The surface this binder covers is long and almost entirely helical, with nonpolar side chains running between acidic ones. It belongs to a WEB family protein from sunflower, Helianthus annuus.

The target sequence, possibly one domain of the protein: MLESLMLQTRQFEQTKMDLEKSKLDVVTLQENLNSLQNGGKNGFNQTSNLDSSSNAKILRDEIAMMRKEVKLATKAEETSKKAMDDLASALSEVAMESSTVNERLRLLEEQVAHLKKEIERLREELELQMETSERLRVESEEQVLAWTAKEMGFISYIKKAGEDNASLKQENHKHNEALVAVENTTRIAREEGLKRRDILKDDADMLRYR

The starting design, a 75-residue minibinder: GELEEILRDLVRQLRQILQAMLRQLLEAARAALGRLPTPGSRRSRRRRRRIAEILDSAEEHLESEERQIRRRRRR

Predicted structure:
């Protein structure tokens, strides 16, 4: 497009120069015609009398037509040049806005790249946290099982100690009952011995009489 | 005669060259405007309207020139 416009601009300027040369030729022709009609010589050209008037009118009409064409072309050129200037200005504004949009796009692409890296970092952190959480869950479960087993052992030990203590109490009670029984038997035997001593003493006293 | 034909031909060439140049610029401007994303600001929307008005005015001028050229060829 730019190359095509440059070629057309060169063609336009060359054609415009040719037009200006032709405008000068028209002016020269008009001046020559005016000089001939005013009789710039002694006026003895009789043969020009009949053709001169008719030819002069034809040339004047032709020159008038050419001047009308030049005027129309000049007006059209001015209007088109204004339109071209307006379009060039609009293109410049669009180009500036396009440059601004491209810069904003570049900045957004950088932000997206940064966010993608942050997402990946967070994904890695989450994975590590999930692994740590699972490890702690397993360790907690193992600790609970160990404490439960130890608790069951302590309960079993306390139960057996309680059973042993009750058995020993029962045995002590049994021995105490036996001891009381022996003490009572000894007391009764002692009392019986004292009673028999008293009976024998009384029997001995009776045998003294006849 | 001869000078008149040369002048008429040169005027025709100038108008044709200008018309071609205007058409190329108009097409380029419309293509560039169409590639821009939707404006987000009030200032940007205002600018886009001004540019669109310039393009429309240039198109009307170009159509007017084409009508005048067609009229002269119809003899």

The binder's first helix touches two stretches of the target, Met1 to Val26 and Glu62 to Leu91. Its connecting loop and second helix cover the target from Glu69 to Val101. All structures here are computed rather than measured, so take every effect on binding as a prediction.

Q: The binder's Gln24, in the first helix, hydrogen-bonds to target Ser4 and rests against Leu5. Would the binder be expected to bind better or worse after Q24R?

A: Neither, it should be similar. Arginine keeps both contacts and adds target Gln8, so either long polar side chain seems to serve. The starting design remains the current lead.

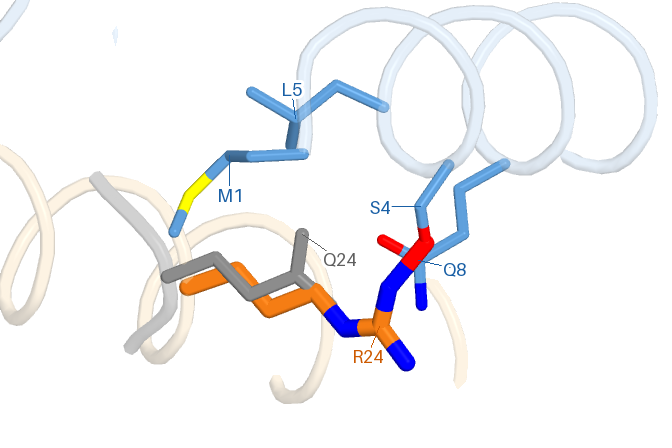
Q24R beside target Ser4, Leu5 and Gln8, with the old side chain gray, the new one orange and target residues blue. The close-ups each come from a single predicted structure, whose polar contacts are dashed; a bond that most other predictions lack is treated as absent in the text.

Q: Leu14, in the binder's first helix, touches target Phe12, Thr15, Lys16 and Leu19. With L14M, is the binder predicted to become less sticky?

A: No, it is predicted to become much stickier. Met14 keeps Phe12 and Leu19 and trades the other two for target Ala73 and Glu77. Its longer, flexible side chain probably helps by bridging both target stretches. This mutant becomes the current lead.

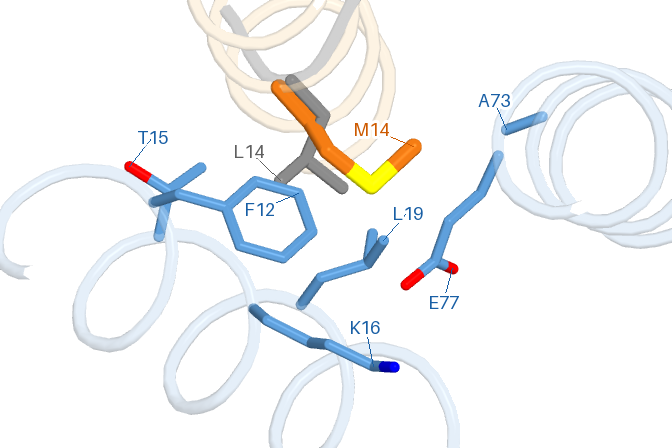
L14M among target Phe12, Leu19, Ala73 and Glu77.

Q: The binder's Ala28, in the first helix, contacts target Met1, and its Ser44, in the second, hydrogen-bonds to target Glu97. With A28G and S44T, is modelled binding increased, decreased or unchanged?

A: Decreased. Both new residues only graze their partners. Glycine removes a methyl group and tends to loosen helices, while threonine fails to keep the hydrogen bond. Either could explain the drop.

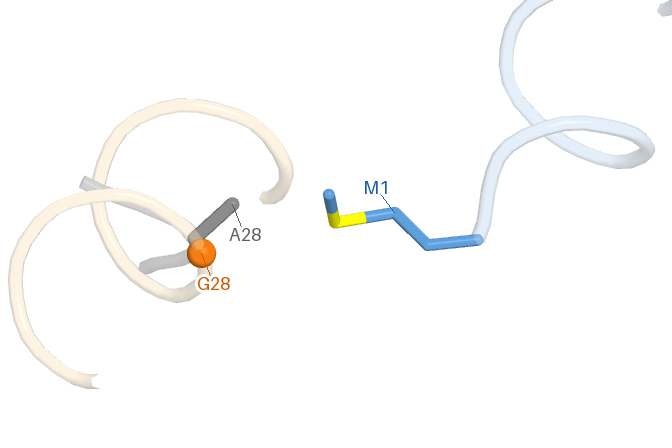
A28G next to target Met1.

Q: The binder's Gln13, in the first helix, brushes target Thr15, and its Ala58, in the second, sits against target Leu87. Is the mutant with Q13V and A58L a poorer binder than the current lead?

A: Yes, a far poorer one by prediction, with no reliable placement on the target. Valine may weaken the helix, or leucine may crowd the interface, but this pair cannot tell us which.

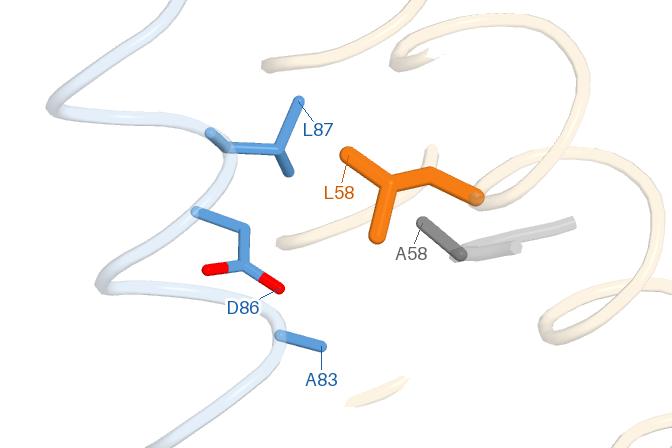
A58L near target Ala83, Asp86 and Leu87.

Q: In the binder's second helix, Arg48 forms a salt bridge with target Glu97, and Leu55 just reaches target Leu87. Is the mutant with R48W and L55K predicted to bind more strongly?

A: No, it appears to bind much more weakly, and no convincing complex emerges. Tryptophan cannot replace the charge pairing, and lysine puts a charge near a nonpolar patch. Both are plausible causes.

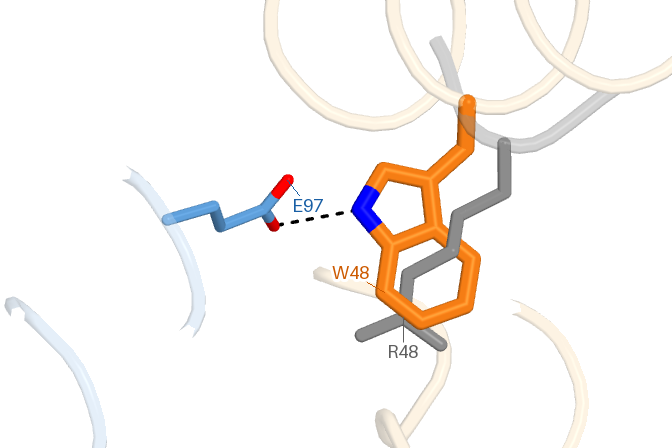
R48W beside target Glu97.

Q: In the binder's first helix, Leu7 lies against target Met66 and Val70, and Ala29 against target Leu91. Is it true that L7A with A29R would leave binding unaffected?

A: No, predicted binding would drop sharply, leaving the binder's position uncertain. One mutation shrinks a hydrophobic contact and the other brings bulk and charge to a leucine, so either could be responsible.

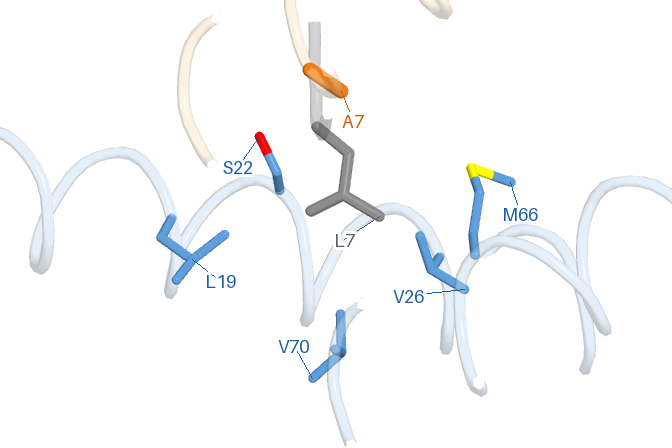
L7A, laid onto the earlier design's pose, near target Leu19, Met66 and Val70.

Q: Glu65, in the binder's second helix, skims target Ala76 and Thr79. Would modelled binding be better or worse after E65I?

A: Neither, it should be similar. Ile65 hardly reaches target Ser80, so it probably buries little surface. Small gains elsewhere, including binder Met14 meeting target Thr15, make no clear difference, and the mutation is not kept.

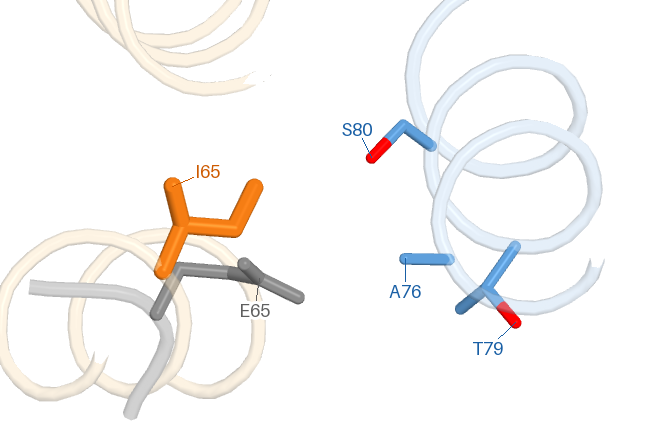
E65I near target Ala76, Thr79 and Ser80.

Q: Return to the binder's Leu7, against target Met66 and Val70. With L7S alone, does the binder become less sticky?

A: Yes, it is predicted to be far less sticky, with no dependable bound arrangement. This time position 7 is isolated. A small, polar serine presumably cannot cover the hydrophobic patch, which suggests that alanine could have hurt in the same way.

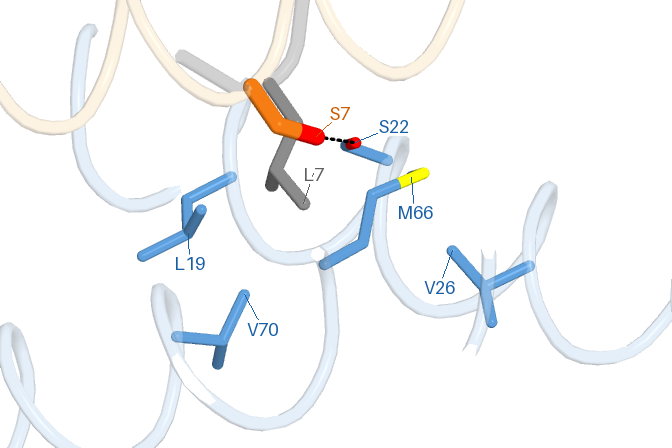
L7S facing target Leu19, Met66 and Val70.

Q: The binder's Leu26, in the first helix, touches target Leu87, and its Arg48 pairs with target Glu97. How would you classify predicted binding after L26F and R48M: increased, decreased or unchanged?

A: Greatly decreased, and the new contacts cannot be assigned with confidence. The salt bridge has now been removed in two badly faring mutants, but never alone. Here the bulkier phenylalanine could also be the trouble.

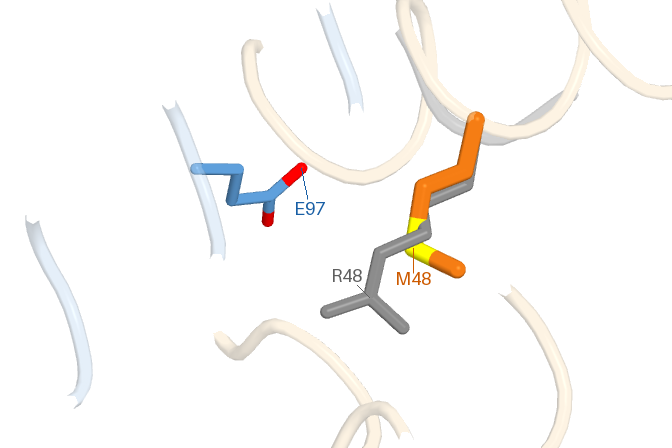
R48M, laid onto the earlier design's pose, beside target Glu97.

Q: Leu3, early in the binder's first helix, contacts target Asp25, Val26 and Met66, while binder Leu26 meets target Leu87. Do L3V and L26K make a poorer binder than the current lead?

A: No, an equivalent one is expected. Val3 touches target Leu29 and Met66, and Lys26 only grazes Leu87. Both positions seem to have some latitude, though new contacts, such as binder Ile54 with target Leu87, may compensate. Neither mutation is kept.

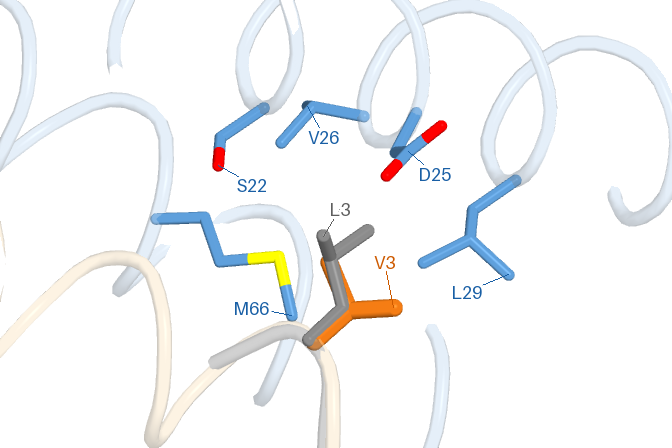
L3V among target Asp25, Val26, Leu29 and Met66.

Q: Arg15, in the binder's first helix, makes glancing contact with target Ala76. Is the R15M mutant predicted to bind more strongly?

A: Yes, it appears to, and it becomes the current lead. Met15 still scarcely meets Ala76, so its own contacts do not explain the gain. The effect may be indirect: binder Val11 now touches target Glu69, and binder Glu65 hydrogen-bonds to target Ser80.

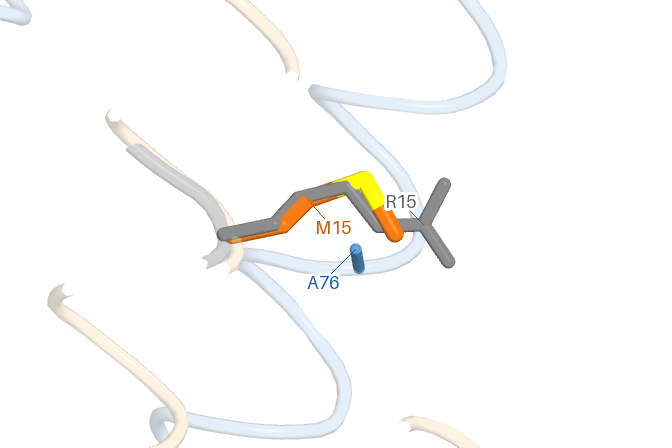
R15M next to target Ala76.

Q: The binder's Leu7 now touches target Leu19, Met66 and Val70, and its Leu10, a turn along, touches target Asp18 and Leu19. Is it true that L7F with L10I would leave binding unaffected?

A: No, computed binding would drop steeply. Both positions keep their partners, and Phe7 adds target Ser22. But binder Leu3 loses target Asp25 and Val26, and binder Glu4 loses target Met66. The ring may be displacing this end of the helix, although it is not tested alone.

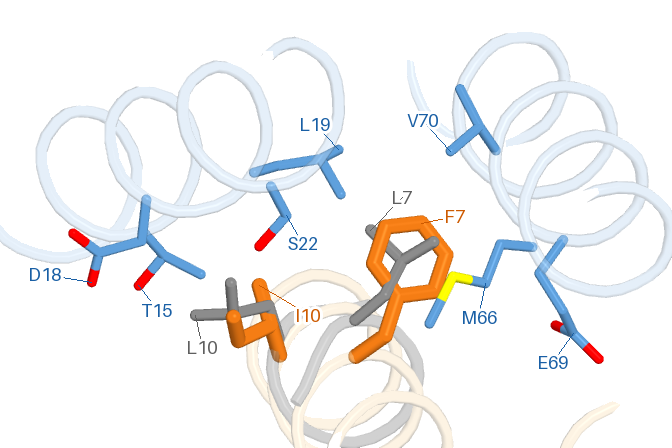
L7F and L10I with target Asp18, Leu19, Ser22, Met66 and Val70.

Q: The binder's Ala29 rests against target Leu91. Would the binder bind better or worse after A29L?

A: Much worse, by prediction, with no trustworthy fit to the target. Leucine suits a nonpolar partner chemically, so size is the likely problem. A tight space would also fit the earlier result with arginine here.

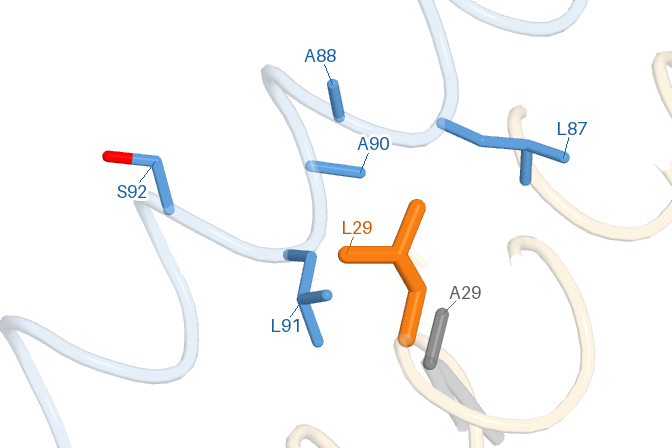
A29L, laid onto the earlier design's pose, near target Leu87, Ala90 and Leu91.

Q: The binder's Leu3 lies on target Asp25, Val26 and Met66, and its Ala58 on target Leu87. With L3Y and A58L, does the binder become less sticky?

A: Yes, less sticky as modelled. Tyr3 swaps Val26 for target Leu29 and gains a backbone hydrogen bond with target Glu62, while Leu58 adds target Ala83. However, binder Met14 loses target Leu19, and binder Leu18 loses target Glu77. Added bulk at either site may disturb the central packing.

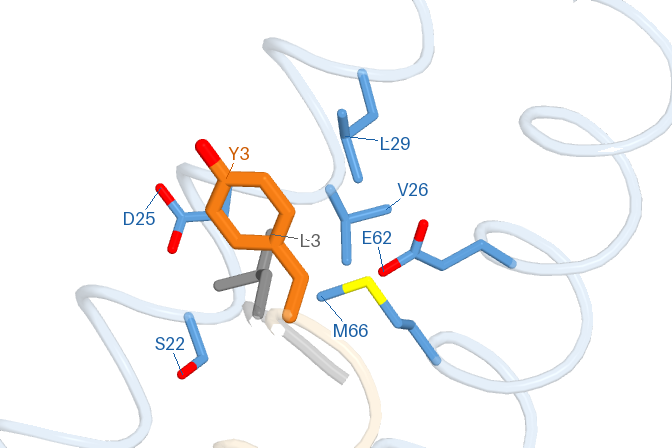
L3Y among target Asp25, Leu29, Glu62 and Met66.

Q: The binder's Leu10 contacts target Asp18 and Leu19, and its His61, in the second helix, contacts target Thr79. Is predicted binding increased, decreased or unchanged by L10I with H61T?

A: Increased, and both mutations join the current lead. Ile10 keeps the same partners, while Thr61 holds Thr79 and adds target Ala83, perhaps because a compact side chain fits closer. Neither earns the credit alone, but isoleucine is evidently acceptable, which casts more suspicion on L7F in the earlier pair.

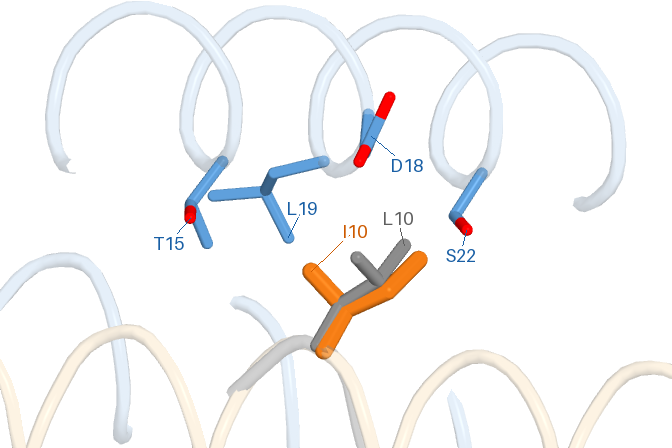
L10I beside target Thr15, Asp18, Leu19 and Ser22.

Q: In the current lead, Glu65 lightly brushes target Ala76, Thr79 and Ser80. Does E65I make a poorer binder in this setting?

A: No, it is predicted to be equivalent. Ile65 again only skims Ser80, and contacts elsewhere are both gained and lost. The position seems peripheral, and the mutation is left out.

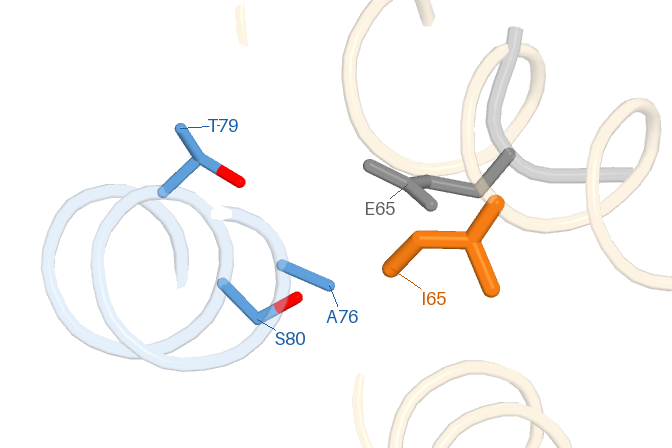
E65I alongside target Ala76, Thr79 and Ser80.

The best design overall carries L10I, L14M, R15M and H61T, and is predicted to bind far better than the starting design.

Its sequence: GELEEILRDIVRQMMQILQAMLRQLLEAARAALGRLPTPGSRRSRRRRRRIAEILDSAEETLESEERQIRRRRRR

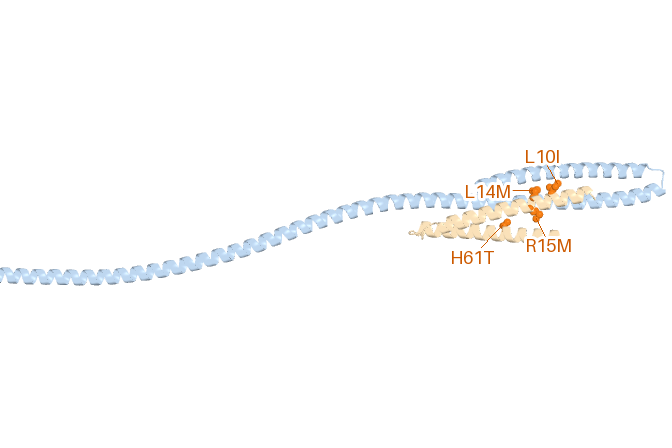
The whole final complex, with the target pale blue, the binder pale orange and side chains that differ from the start as orange spheres.

So what does this target want from a binder? The predictions favor a hydrophobic first-helix face that spans both target stretches. The clearest cases are binder Leu7, against target Met66 and Val70, and binder Met14, reaching from target Phe12 and Leu19 to Glu77. The binder's Ile17, Leu18, Met21, Leu22 and Leu25 continue that face, although none is tested by mutation. The predictions also favor binder Met15, which in the final complex meets target Leu72, and binder Ile10 and Thr61 taken together.

On the binder's second helix, the modelled complex pairs Arg47 and Arg48 with target Glu97, and Arg50 with target Glu93, while binder Ser44 hydrogen-bonds to Glu97. Keeping these polar partners looks prudent, though the evidence at positions 44 and 48 comes only from paired mutations.

The predictions argue against a small polar residue at binder position 7 and against enlarging binder Ala29. Less firmly, they disfavor an aromatic ring at binder position 7, glycine at 28 and leucine at 58, and they show no benefit from isoleucine at 65. Hydrophobic side chains appear to help this interface where their size and shape suit the space available.